The site on this SRPBCC family protein from Micrococcaceae poses two chemical problems at once. A helical surface rich in phenylalanine, leucine and proline offers nonpolar area to cover, while a neighbouring strand and nearby arginines offer backbone groups and charges to pair.

Target sequence: MLLPGDNLIPEPDSVQTMAVTISAPPAQVWPWLVQMGVDRAGLYSYTWVENGLLRLGVTNADRIHPEWQDLKVGDTIAFTPPGYPGGRRGPRVAELESCRHLVLDSSPGAPAGTVTGTWQFILHDTGDGGTRLLLRTRTGPGRPAVLRFMDFLLQPGYLFMDRAMLLGIKQRAEREVQKARVATLA

Starting minibinder, 69 residues: DPTYDPDEMFEKQYKESKKAGEKFYKKLKEKKKTSKDPEKIEKLLKIVKIALEIMELIKKLVKKLNKNQ

Predicted starting complex, target first:
Amino acid sequence: MLLPGDNLIPEPDSVQTMAVTISAPPAQVWPWLVQMGVDRAGLYSYTWVENGLLRLGVTNADRIHPEWQDLKVGDTIAFTPPGYPGGRRGPRVAELESCRHLVLDSSPGAPAGTVTGTWQFILHDTGDGGTRLLLRTRTGPGRPAVLRFMDFLLQPGYLFMDRAMLLGIKQRAEREVQKARVATLA
Amino acid sequence: DPTYDPDEMFEKQYKESKKAGEKFYKKLKEKKKTSKDPEKIEKLLKIVKIALEIMELIKKLVKKLNKNQ
């Protein structure tokens, strides 16, 4: 299936797509994506992994922060804080269409103009008040075979953290919709 | 239509990664016997073993988290 951002890496070494179905419309899911970052709303993954094992020092937000809704092409979403080994790093926004997709360029050490990794968040309206949120990651080409193999061995860990992030977004968006429904009935 | 289910993806990937890692580990041990640089292969063996141990720990954590739902 062709998705926004696929053309940034025409011949990838690896492609993975993960998806969750959220009982909230795209407009209620999107704000959670645009406010991500370890120096912003966090990444919504497992806090004990983020802070206990990885020592990222994040606080995963439980509300929408209006001050963090201004994400634009060229901005960096921080995956590491400034004091972390290697400093503040994270993917850069390559493409953004409100409530439709957020495409990130994650190409550490790549020559200028070369994309070697993508994080592609795609929102599909289910038509019944829900959202199908997809996360596609594409990497390569030209990575050394040893590094590709080591990434393959560690891939279950990457999926574990990605799953937590997508479920964290789902939980938050559905909670806000449920709170609004309860308030309306009262 | 593909489901892209996170739990199915994790289980499939874990089994494939573990199988590949164990096979590669055995292959490296055999290559060490005839290698020009056995210390380099020993370093790779340690790295692969650590990766396999990390993945086993993650599998146990996933199992525990799924039981708490």

The binder's N-terminal loop lies along the target strand around T17 and A19. Its first helix crosses target M18, L159, P156 and F152, and its second covers target L153, F160, W48 and Y46. Nothing here has been assayed: all structures and effects on binding are model predictions. Each design is made from, and compared with, the best so far, called the template.

## Design 1

Q13->L, in helix 1, scores far below the starting template. The glutamine hydrogen bonds to target Q16 while resting against Q155, P156 and L159; with leucine, the binder cannot be placed reliably. The spot probably suits glutamine's combination of a slender stem and a polar tip.

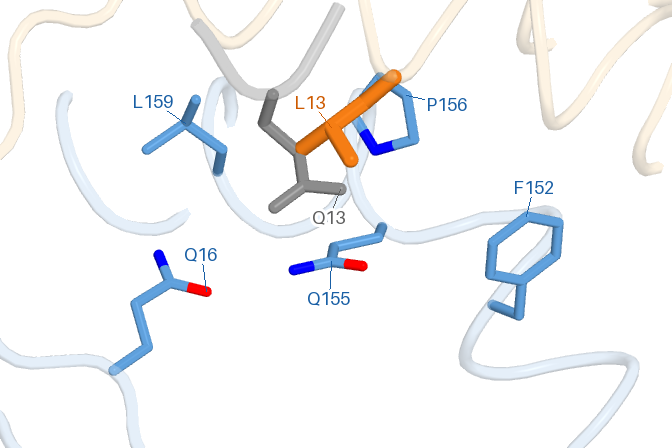
Q13->L among target Q16, Q155, P156 and L159, with the old side chain gray, the new one orange and target residues blue. Only one of the repeated predictions is pictured each time, with dashes for its possible hydrogen bonds; some don't hold up in repeat predictions, and the text doesn't count them.

## Design 2

V62->L, in helix 2, is predicted to be helpful. Valine touches only target F160, whereas leucine also reaches R163, and that extra reach plausibly explains the gain. Binder M55 and I58 shift their contacts too. L62 enters the template.

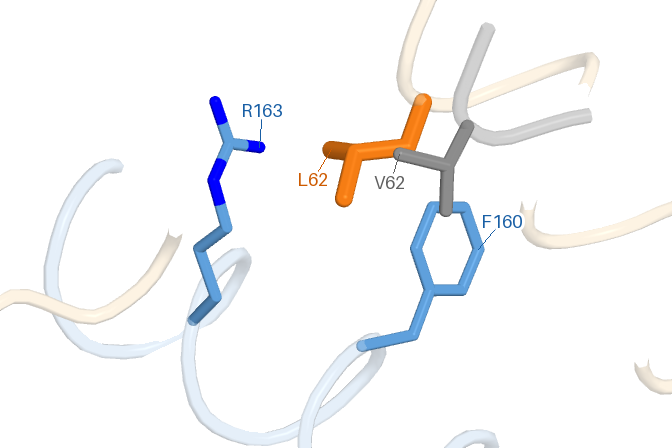
V62->L beside target F160 and R163.

## Design 3

P6->A/A20->T/F24->L scores far below the template. These helix 1 positions meet target M18 and R163 (P6), F152 (A20) and F149 (F24), but the variant yields no dependable complex. Two side chains shrink and one gains a polar branch, and their effects cannot be separated.

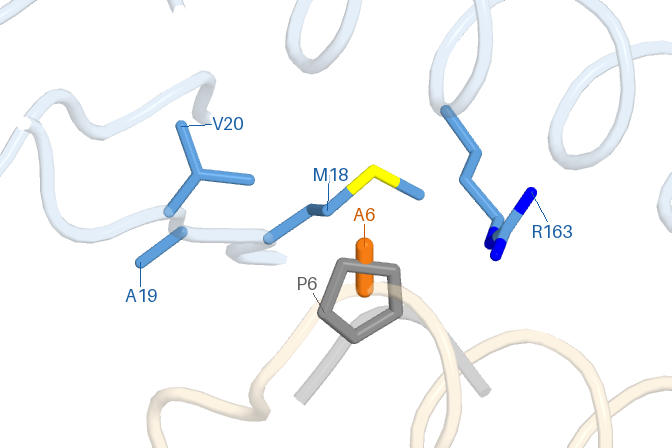
P6->A near target M18, V20 and R163.

## Design 4

P6->Q/D7->E/I58->M is predicted to be very harmful. In the template, P6 lies on target M18 and R163, D7 forms a salt bridge with that arginine, and I58 in helix 2 touches target F160. Although the charge is conserved, the new complex is too uncertain to show which change matters.

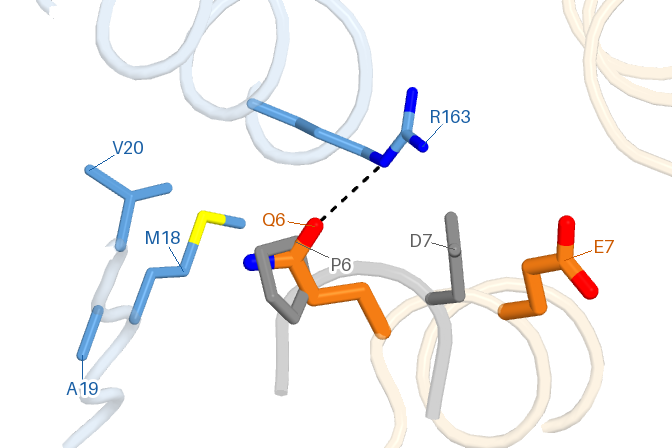
P6->Q/D7->E near target M18, V20 and R163.

## Design 5

M9->L/I58->S scores above the template and replaces it. In helix 1, leucine keeps methionine's contacts with target M18 and L159 and trades T17 for Q16. Serine, though small, still touches target F160. The binder's loop moves away from target R132, and binder Y4 adds a backbone hydrogen bond to target T17. Better strand pairing may be the benefit, but neither substitution can be credited alone.

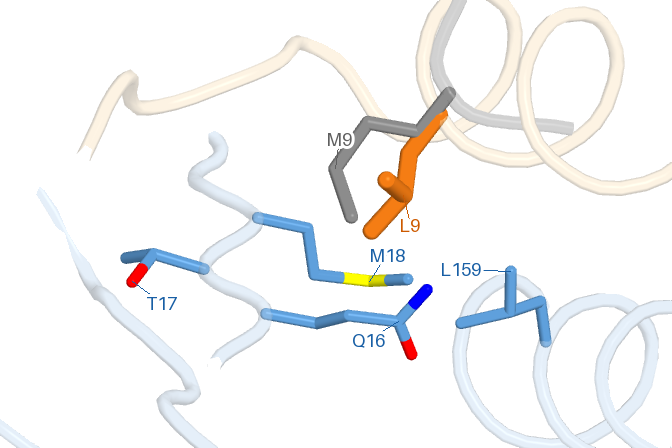
M9->L among target Q16, T17, M18 and L159.

## Design 6

L9->D/A51->L scores far below the template. L9 covers target Q16, M18 and L159, and A51 in helix 2 meets target L153; the variant has no trustworthy placement. Burying a carboxylate where methionine and leucine both fit is a likely cost, though added bulk at 51 may contribute.

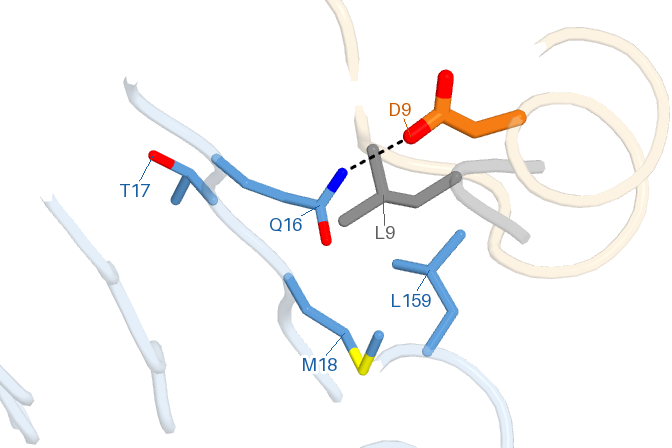
L9->D among target Q16, M18 and L159.

## Design 7

The prediction for T3->V/F10->L/F24->P is strongly harmful. Each position keeps its partners, with V3 in the loop adding target L134 and L10 in helix 1 adding L159. P24 still touches target F149, but proline lacks the amide hydrogen a helix needs. A distorted helix could explain why binder Y14 and M55 lose target P156 and L153, respectively.

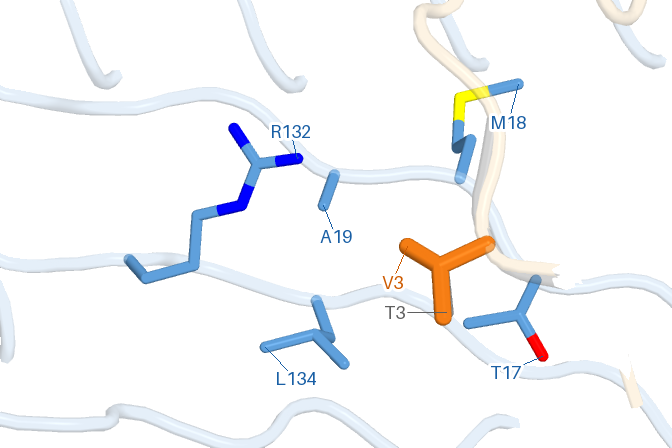
T3->V near target T17, R132 and L134.

## Design 8

Y4->F/F10->R/S58->T scores far below the template. Y4 pairs with target T17 and A19 through its backbone, F10 covers target P156 and F160, and S58 also meets F160. No reliable new contacts emerge. Arginine's charge on that nonpolar patch is one plausible cause.

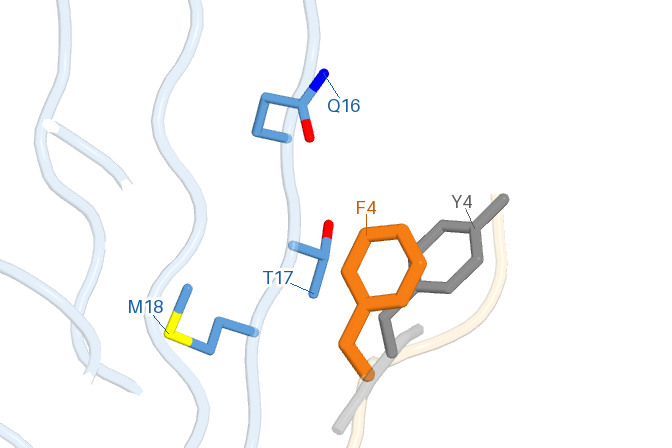
Y4->F beside target Q16, T17 and M18.

## Design 9

P2->S/Q13->H/L62->T is predicted to be very harmful. Loop position 2 is peripheral before and after. Histidine retains the hydrogen bond to target Q16 but leaves P156, while threonine loses target R163 and only grazes F160. Binder Y4 also loses its backbone bond to target T17. Keeping the hydrogen bond at 13 is evidently not enough in this combination.

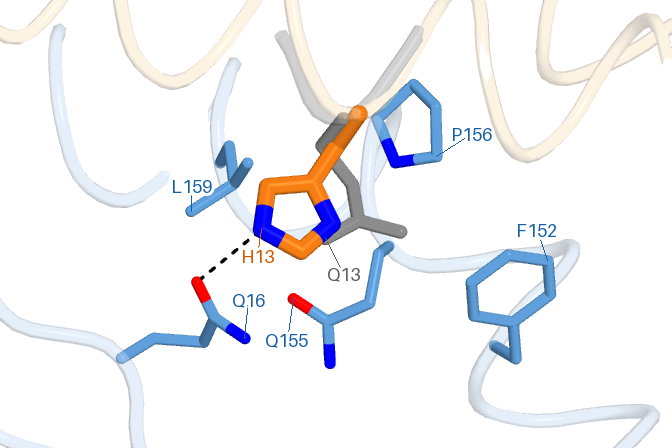
Q13->H among target Q16, Q155, P156 and L159.

## Design 10

F24->W/V48->Y scores below the template. Tryptophan stays on target F149, and tyrosine in helix 2 turns valine's marginal approach into packing on target F149, M150 and L153. Binder M55 loses target L153, so the larger rings may displace existing packing as they add their own.

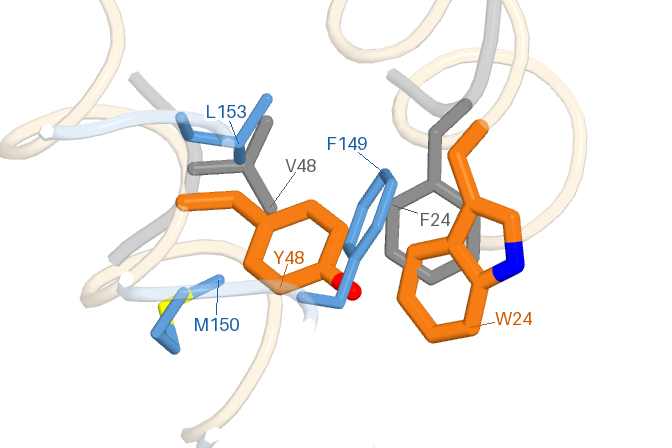
F24->W/V48->Y around target F149, M150 and L153.

## Design 11

P6->M/S17->A/L65->Y is predicted to be harmless, scoring about level with the template, which stays. Methionine extends proline's contacts to target A19, L166 and L167. In helix 1, alanine gives up serine's hydrogen bond to the target F152 backbone, while tyrosine in helix 2 adds one to target W48. Binder Y4 loses its bond to target T17. Gains and losses may cancel.

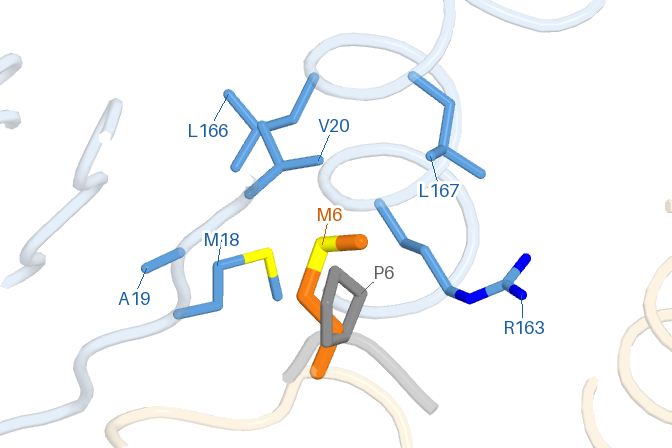
P6->M among target M18, V20, R163, L166 and L167.

## Design 12

T3->I makes essentially no predicted difference and is not carried forward. Either side chain rests on target T17, suggesting that the hydroxyl matters little here. Binder D1 loses contact with target V15 at no evident cost.

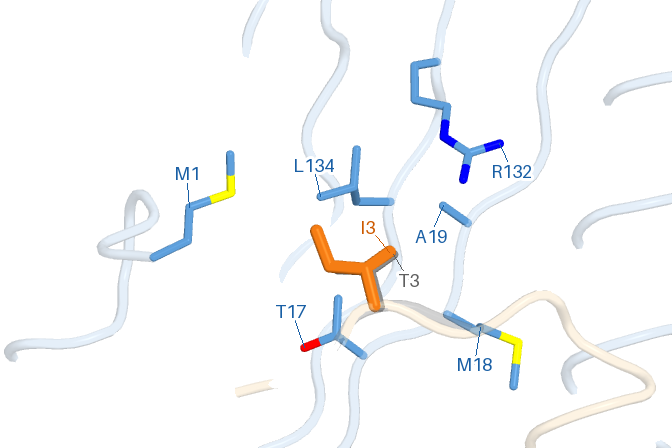
T3->I near target T17, R132 and L134.

## Design 13

A51->L/S58->D scores far below the template. Leucine keeps target L153 and adds L154. Aspartate exchanges serine's packing on target F160 for a hydrogen bond to the G157 backbone, and binder Y14 loses target P156. Removing water from a charge may cost more than that bond returns, though crowding by leucine is also possible.

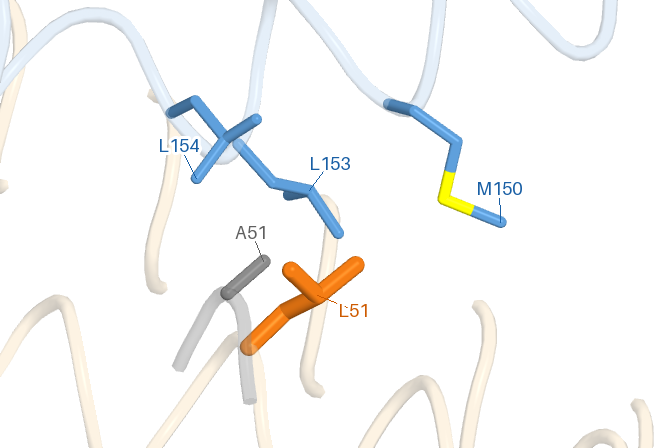
A51->L beside target M150, L153 and L154.

## Design 14

Y14->H/S58->P is predicted to be strongly harmful. Position 14 in helix 1 still meets target P156, and 58 still meets target F160. The losses lie along helix 2, where binder I47, L65 and N66 let go of target M150, F160 and R163, respectively. That pattern suggests proline disturbs the helix, although histidine's share is unknown.

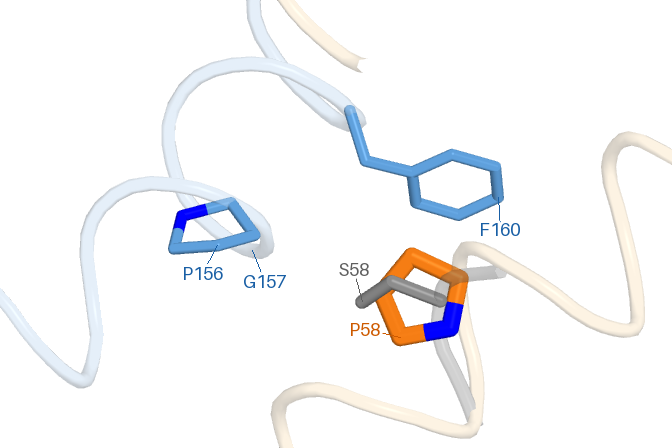
S58->P beside target P156, G157 and F160.

## Design 15

D1->G/G21->E/F24->H scores far below the template. Glycine removes the N-terminal salt bridge to target R136, and histidine scarcely reaches target F149. In helix 1, glutamate lies against target F152 and L153, where glycine makes almost no contact. Binder S17 loses target F152 and binder Y14 loses target P156, as though the helix were pushed outward.

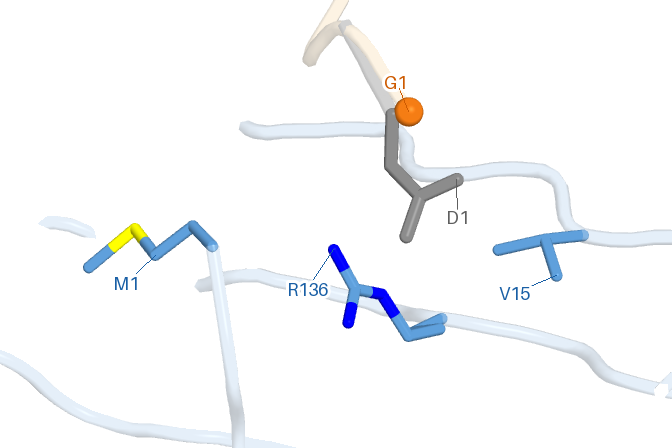
D1->G near target M1, V15 and R136.

## Design 16

On its own, G21->D is predicted to be very harmful. Aspartate only brushes target F152 and L153, yet binder Y14 and S17 lose the same contacts as in the previous design. Glycine probably permits a close approach to this nonpolar ridge. Both replacements are acidic, so size and charge remain entangled.

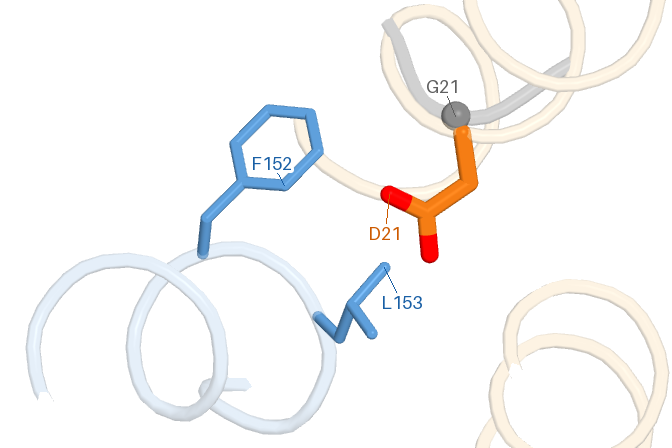
G21->D beside target F152 and L153.

## Design 17

D1->S/D5->E/I47->A scores above the template, and all three substitutions carry forward. Serine keeps target V15 but forfeits the salt bridge to R136. In the loop, D5 hardly engages the target, whereas the longer glutamate forms a salt bridge with target R132. Alanine in helix 2 largely withdraws from target M150. The new ion pair is the most visible candidate for the gain, but is not tested alone.

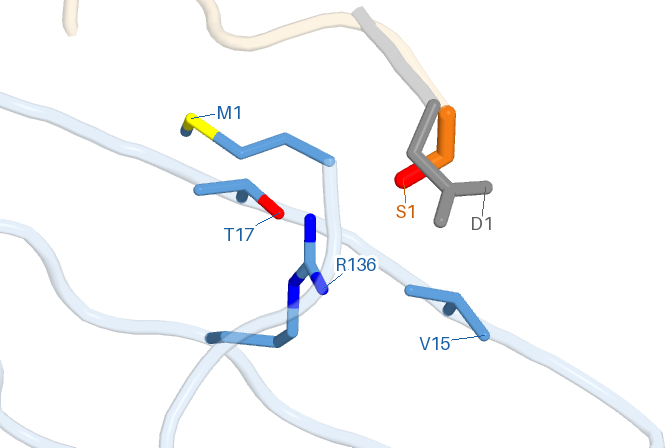
D1->S near target V15, T17 and R136.

## Design 18

M55->R, in helix 2, scores far below the template. Methionine spans target L153 and P156, and arginine keeps only P156. Binder Q13 and S17 also lose their hydrogen bonds to target Q16 and F152. A bulky charge in this nonpolar seam appears to unsettle the neighbouring helix.

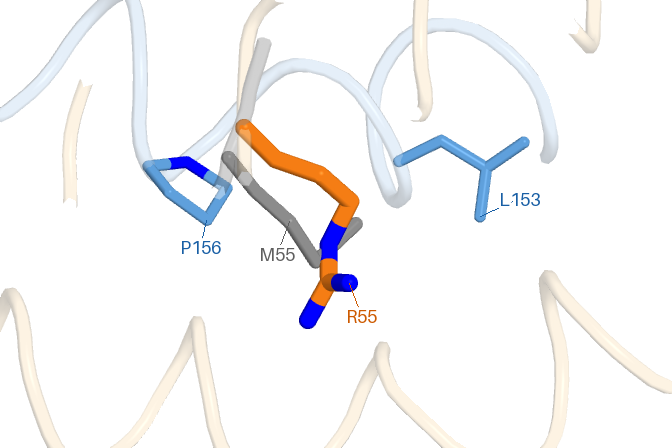
M55->R beside target L153 and P156.

## What the predictions favor

Design 17 is the best overall and scores far above the start, carrying D1->S/D5->E/M9->L/I47->A/I58->S/V62->L.

Final sequence: SPTYEPDELFEKQYKESKKAGEKFYKKLKEKKKTSKDPEKIEKLLKAVKIALEIMELSKKLLKKLNKNQ

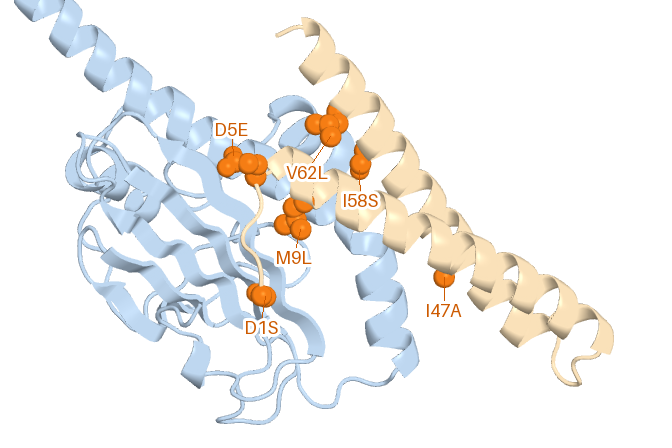
The final complex, with the target pale blue, the binder pale orange and side chains that differ from the start as orange spheres.

The predictions favor a snug nonpolar cover over target L153, P156, L159 and F160, with polar groups where they have partners. The clearest evidence comes from single substitutions in the binder: glutamine at 13 to bond with target Q16 while packing, glycine at 21 to leave room, methionine at 55 in the seam, and leucine at 62 to reach target F160 and R163.

Combined substitutions give more tentative support to nonpolar side chains at binder positions 9, 10 and 24, and small uncharged ones at 51 and 58. At the edge, the favored design pairs the backbone of binder Y4 with the target strand and sets acids at 5 and 7 against target R132 and R163. Binder position 3 accepts either threonine or isoleucine.

The predictions argue against charges facing the nonpolar patch, prolines in the middle of either helix, and enlarging side chains merely to add contacts.